# A nanobody against ribosomal protein uL23

The starting design was a nanobody that sat across a short helix and the neighbouring strand and loops of its target, large ribosomal subunit protein uL23.

Target: MTNPHDVIIRPVVTEHSMAEMGEKKYTFVVAKDANKTEIKKAVEKVFGVSVDKVNTLNYDGKVKRMGRTQGRTSSFKKAVVKLTADSKEIEFFQGM

Starting nanobody: QWQLVESGGGLVQAGGSLRLSCTASGFTISDYFLGWYRQTAGNEREWVAFISRGGYTRYADSVKGRFTISRDNAKNTVYLQMNSLKPEDTAVYYCAAAEDGTSLLYGNGKLYWGQGTPVTVSS

Here is the predicted structure of the unmutated complex.
Amino acid sequence: MTNPHDVIIRPVVTEHSMAEMGEKKYTFVVAKDANKTEIKKAVEKVFGVSVDKVNTLNYDGKVKRMGRTQGRTSSFKKAVVKLTADSKEIEFFQGM
Amino acid sequence: QWQLVESGGGLVQAGGSLRLSCTASGFTISDYFLGWYRQTAGNEREWVAFISRGGYTRYADSVKGRFTISRDNAKNTVYLQMNSLKPEDTAVYYCAAAEDGTSLLYGNGKLYWGQGTPVTVSS
């Protein structure tokens, strides 16, 4: 059983994602192997909110020089989580 | 060269108001997310509010409805209007600037911190 905190890695808080919060949409970096159902359950449990839908996007890492070697930045998965209209908002604080 | 300087702190009775200011020098705040944090003795620094480059705001639940963050890019200054103050709001308040809200939340990337301004709310 996957721990919900192993599913949700961190929020993504950018100009774009903050604009989307007015539409009750929140963006997270999530575990690469997490599916939409796991993400929904994890967000609902961690934040005590009601999730309407989840959209996911996969990102490949970029090639970068890393000290003495050339490597690739980590690939990751983002999830855009839309809350139901009557759900409370997600609270961001140091606990995340 | 790059500085954030807070002002406006002080002693106030419960129920009162204060307005904190934080002025940047050496860089232009228009390119940055801005935030306010606070810290009590013996505790970790606590996030209070964000404001994005375009003016989108978010608040910690403990201050929502009482505090308002705003920015004036022409004056290179961010503000925190604090109303209906409670003794539990007593802390040293810090402003911070970063490229995005994730960096402010987690301290990742390039981060500018102010020196802090103390606020005491007496009962």

Residues are numbered sequentially along each chain, not by an antibody scheme. All structures and effects on binding were computed predictions, and none was measured.

In CDR1, F33 lay against target T14, E15 and M18. CDR2 hydrogen-bonded to target E15 through S52 and the backbone of R53 and G54, while its Y56 covered target M18 and A19. In CDR3, G101 and T102 paired backbone to backbone with target V13. Framework W47 met target F92 and F93.

## CDR2 and the target helix

The variant G54→K + R58→L was predicted to bind better and became the working design. K54 kept the backbone hydrogen bond to target E15 and added packing against it. R58 had reached target M18 and M21, whereas the shorter, nonpolar leucine rested on target F92. Framework E46 and W47 also gained contact with target Q94. Either replacement could have been responsible.

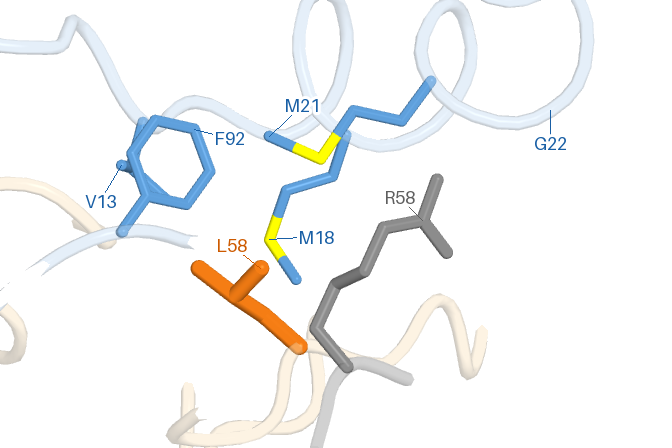
R58→L near target M18, M21 and F92, with the old side chain gray, the new one orange and target residues blue. Here and below, any dashes link polar atoms that lie close in one sampled model; only those that persist from model to model count as bonds in the text.

## Loop contacts along the helix and strand

F33→N + Y106→W was predicted to bind far worse, and no reliable pose emerged. Asparagine offered the target helix less nonpolar surface. Tryptophan may not have fitted where Y106 now lay against target R10 and M96, hydrogen-bonding to the latter's backbone.

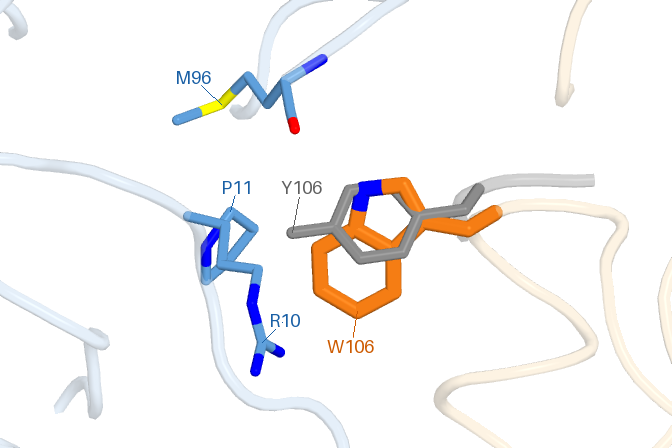
Y106→W laid onto the earlier pose, beside target R10, P11 and M96.

For F33→L + K54→N + T102→W, the predicted effect was strongly negative. The nanobody could not be placed with confidence. T102 had hydrogen-bonded to the backbone of target V13, where a bulky indole might not fit, though losing the F33 ring was another possible cause.

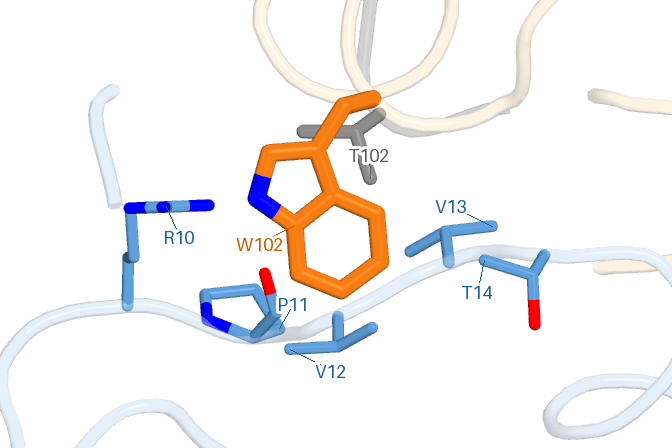
T102→W overlaid on the earlier pose, along target R10 to T14.

## Around the target's C-terminal loop

Y56→L + L58→Y was expected to reduce affinity. L56 still met target M18 and A19, and Y58 kept target F92 while adding a hydrogen bond to the backbone of target I90. That bond apparently could not offset a smaller side chain at 56 or the lost bond from Y106 to target M96.

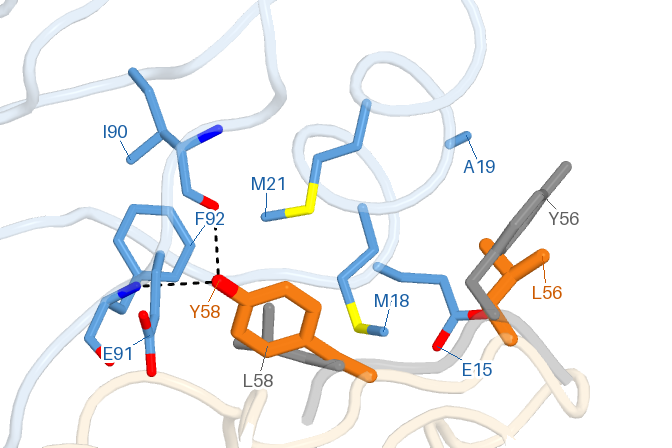
Y56→L and L58→Y with target M18, A19, I90 and F92.

L58→N + Y106→Q was predicted to bind more weakly. N58 stayed against target F92, but Q106 only grazed target R10 and gave up target M96. The framework also let go of target Q94, suggesting that the tyrosine had helped hold the target's tail in place.

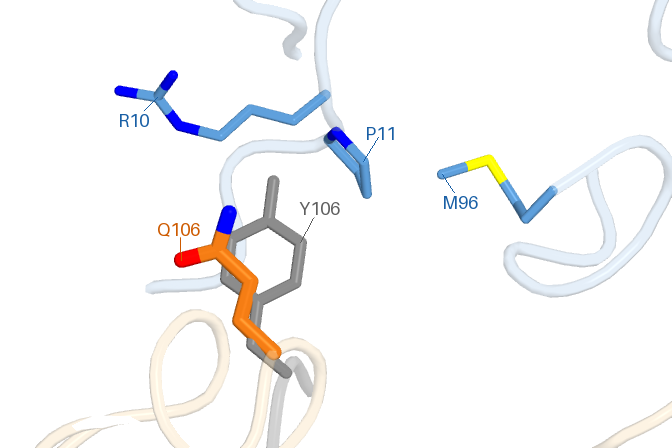
Y106→Q beside target R10, P11 and M96.

L34→M + L58→R + L104→F left predicted binding about the same, and the working design was kept. Binder positions 34 and 104 had no stable target contact before or after. The restored arginine spanned target M18, M21 and F92, so its long aliphatic stem could probably serve much as leucine did.

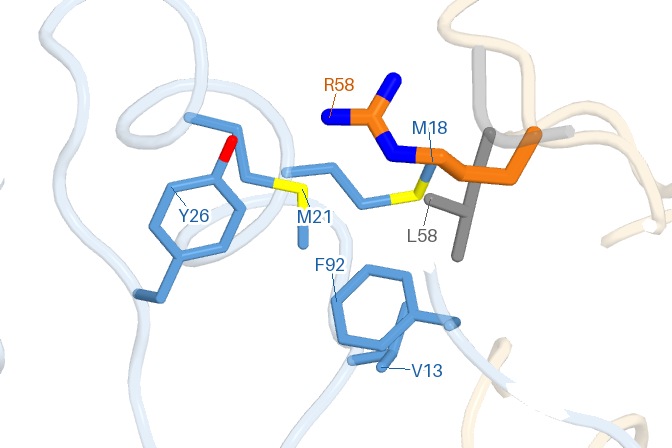
L58→R among target M18, M21 and F92.

R53→F + L105→H + Y106→I was predicted to diminish binding sharply. F53 retained the backbone hydrogen bond to target E15. L105 had been touching target P11 and V13, and histidine traded the latter for target F93. I106 scarcely reached target R10, and contacts with target M96 and Q94 disappeared, again pointing to a looser hold on the tail.

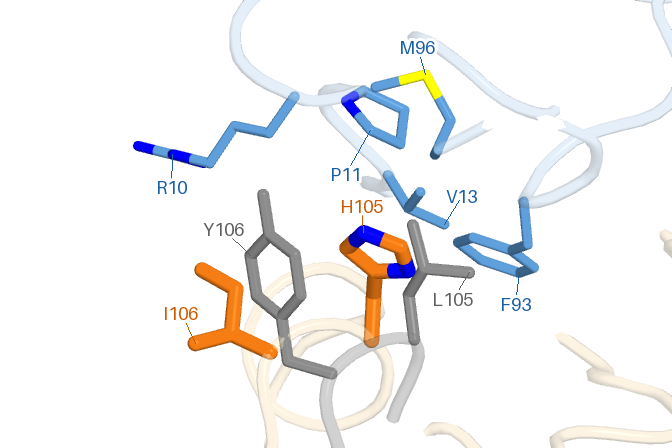
L105→H and Y106→I with target R10, P11, V13, F93 and M96.

## CDR2 and CDR3 across the site

A large drop in affinity was predicted for L58→T + G101→A, whose pose was uncertain. Threonine had less reach toward target F92. Glycine allows close approach and unusual backbone angles, so even an added methyl group may have disturbed the pairing with target V13.

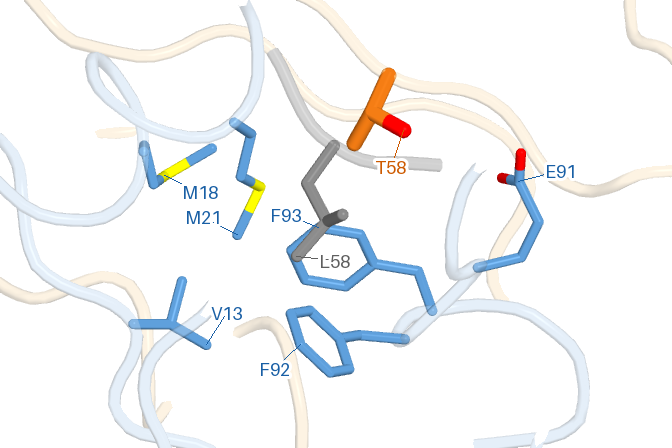
L58→T near target M18, M21 and F92.

T57→A + Y106→P was predicted to bind worse. Binder position 57 only brushed target M18 in either form. Proline, which lacks tyrosine's reach and hydroxyl, met target F93 instead of R10 and M96, and the framework lost target Q94. That made the replacement at 106 the likelier cause.

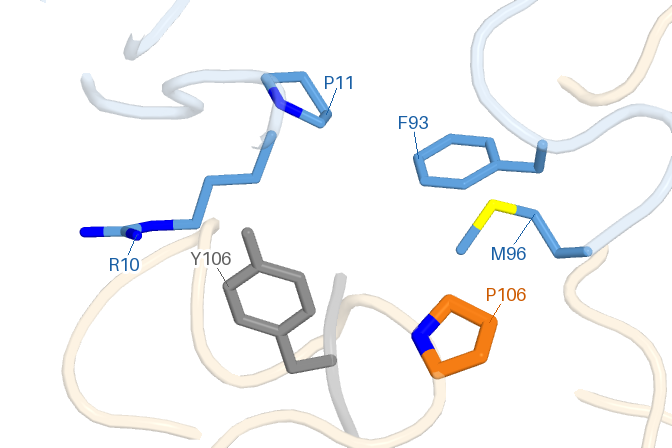
Y106→P with target R10, F93 and M96.

The predicted effect of K54→L + L58→N was negative. L54 preserved lysine's contacts with target E15, though without a complementary charge. Small, polar N58 made only glancing contact with target M18, M21 and F92, and framework packing against target Q94 was lost.

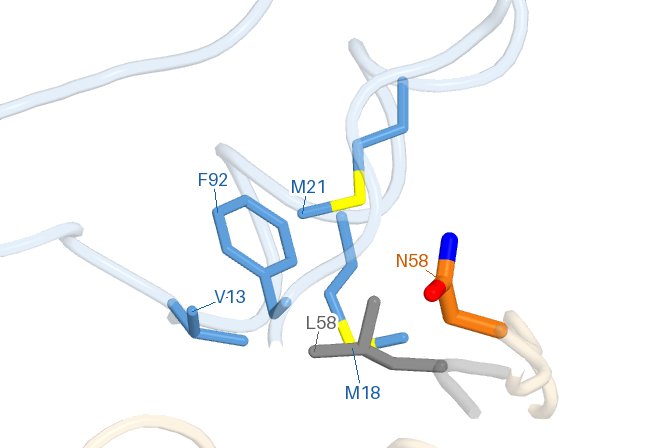
L58→N near target V13, M18, M21 and F92.

## The residues surrounding target E15

F33→K + S52→R + Y56→L was expected to reduce affinity greatly, and it gave no dependable pose. It removed both rings from target M18 and put a long arginine where serine had bonded to target E15. Positive charge near that glutamate seemed no substitute for fit.

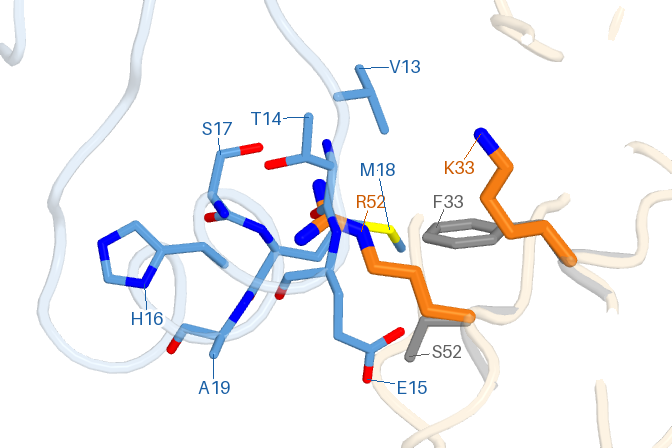
F33→K and S52→R laid onto the earlier pose, near target T14, E15 and M18.

F33→H + T57→V was predicted to bind much more weakly, with its placement unresolved. Since T57 had hardly engaged the target, the likelier cost was a smaller, more polar ring where F33 had covered target T14, E15 and M18.

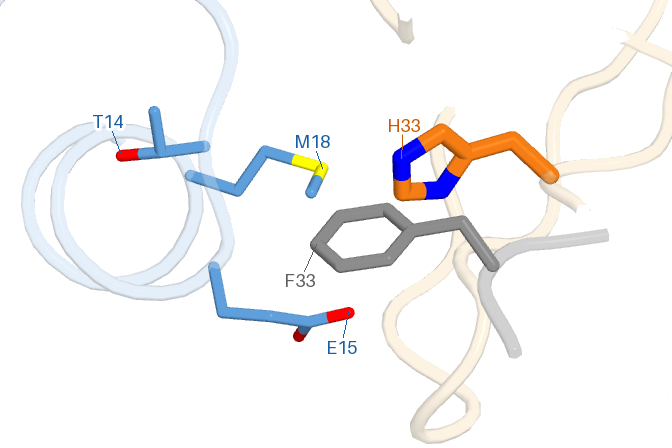
F33→H beside target T14, E15 and M18.

With S52→Y + K54→R, predicted binding was far worse, and the complex could not be modelled reliably. Arginine conserved the charge at 54, so the more plausible problem was tyrosine crowding the space where serine had bonded to target E15.

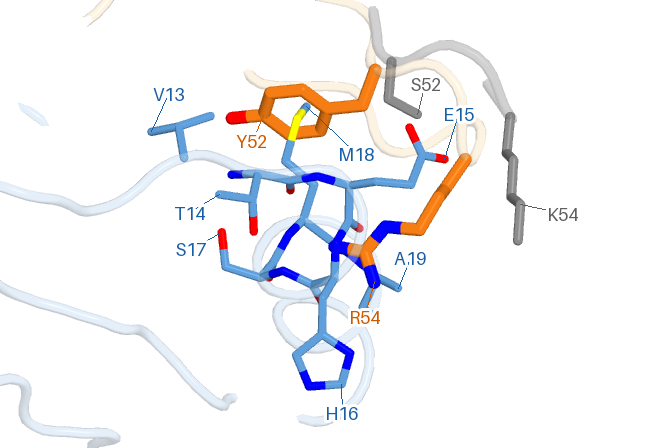
S52→Y and K54→R overlaid on the earlier pose, along target V13 to A19.

F33→Y + F50→A was predicted to diminish binding. Y33 kept target M18 and formed hydrogen bonds to target E15, but the pose shifted and the framework lost target Q94. Binder position 50 only skimmed target M18 before and after, although removing its ring may have left a gap.

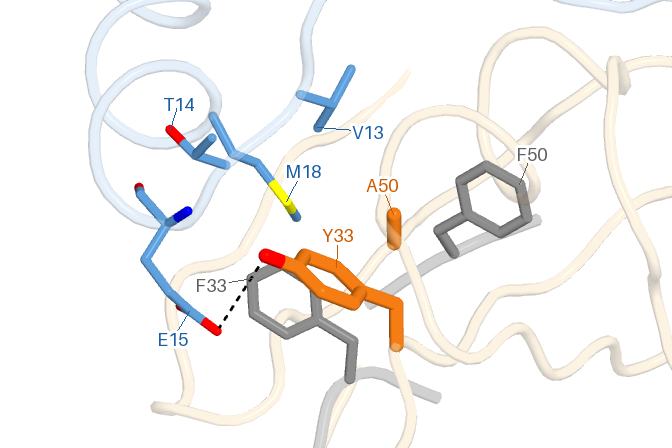
F33→Y and F50→A with target V13, T14, E15 and M18.

## The margins of CDR3 and CDR1

E99→D + L104→F + N108→T was expected to enhance affinity, and all three were carried forward. None of these positions held a steady target contact in either form. Elsewhere, F50 settled against target V13 and M18, and L105 against target F92. The loop may have adjusted, but the contacts did not show which replacement mattered.

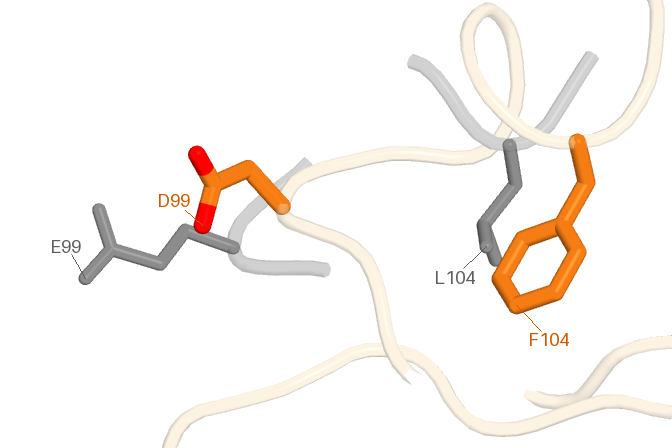
E99→D and L104→F, with no target residue close enough to draw.

T28→S + K110→V was predicted to bind more tightly, and both joined the working design. Neither position engaged the target consistently, before or after. T102 regained a hydrogen bond to the backbone of target P11, while L105 lost target P11 and Y106 lost target G95. These mixed changes did not clearly explain the result.

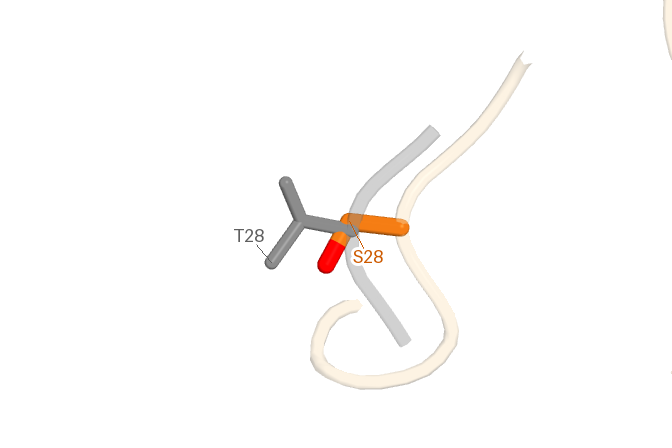
T28→S, with no target residue within drawing range.

## Beside target V13 and the helix

F33→Y + G101→V had a strongly negative predicted effect and yielded no trustworthy pose. Y33 had still allowed a pose when paired with A50, which suggested that branched valine obstructed the backbone pairing with target V13.

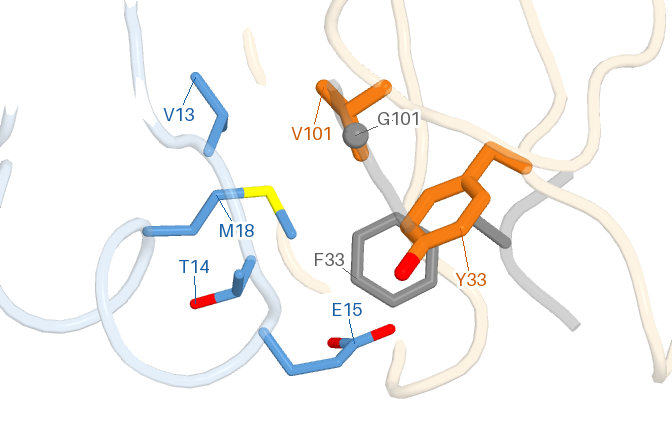
F33→Y and G101→V near target V13, T14, E15 and M18.

Y56→W + D100→L was predicted to bind far more weakly, leaving the binding geometry uncertain. Tryptophan may have been too large for the spot on target M18 and A19. D100 had only light contact with target V13, but might have supported the shape of CDR3.

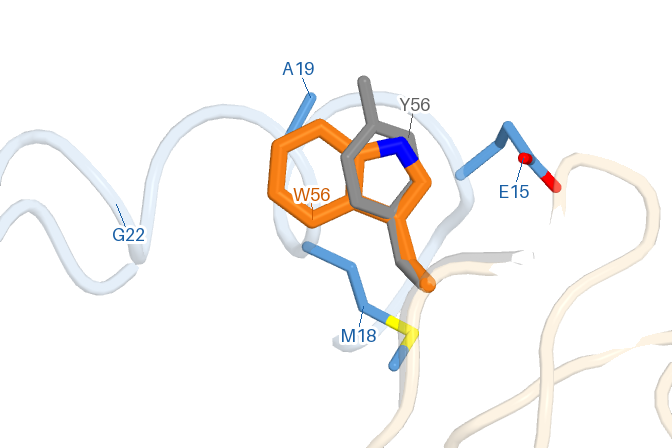
Y56→W laid onto the earlier pose, beside target M18, A19 and G22.

D100→T + G101→H was expected to reduce affinity severely, and no convincing pose was found. Like alanine and valine, histidine added a side chain where glycine had bonded to the backbone of target V13. Crowding would fit all three cases, although each included another replacement.

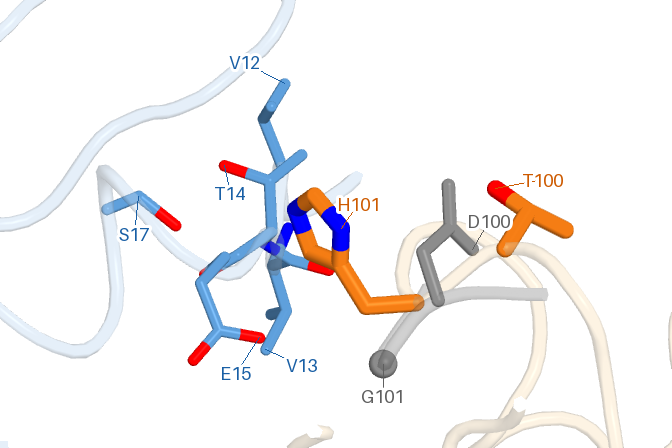
D100→T and G101→H near target V12, V13 and T14.

## What this target wants from a binder

The best design overall carried T28→S + G54→K + R58→L + E99→D + L104→F + N108→T + K110→V. It was predicted to bind far better than the starting design, with a confidently modelled interface.

Final nanobody: QWQLVESGGGLVQAGGSLRLSCTASGFSISDYFLGWYRQTAGNEREWVAFISRKGYTLYADSVKGRFTISRDNAKNTVYLQMNSLKPEDTAVYYCAAADDGTSFLYGTGVLYWGQGTPVTVSS

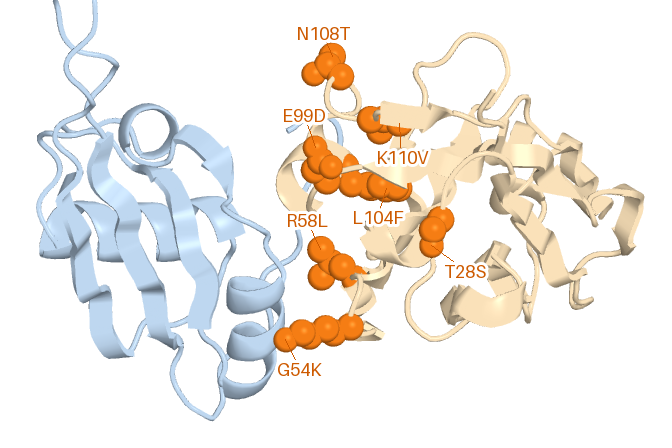
The final complex, with the target pale blue, the binder pale orange and side chains that differ from the start as orange spheres.

The predictions favored a close backbone fit to target V13, with glycine at binder position 101 and a small hydrogen-bonding threonine at 102. At the helix, they favored a small serine at 52 and the CDR2 backbone to hold target E15, with the rings of F33, F50 and Y56 around target M18. Toward the tail, they favored leucine or arginine at 58 against target F92, framework W47 against target F92 and Q94, and tyrosine at 106 bridging target R10 and M96.

Because replacements always came in groups, these preferences remain inferences. The predictions argued against adding bulk at binder positions 52, 101 or 102, and against exchanging F33, Y56 or Y106, even for other aromatics. They favored keeping that core intact and varying the loop positions around it.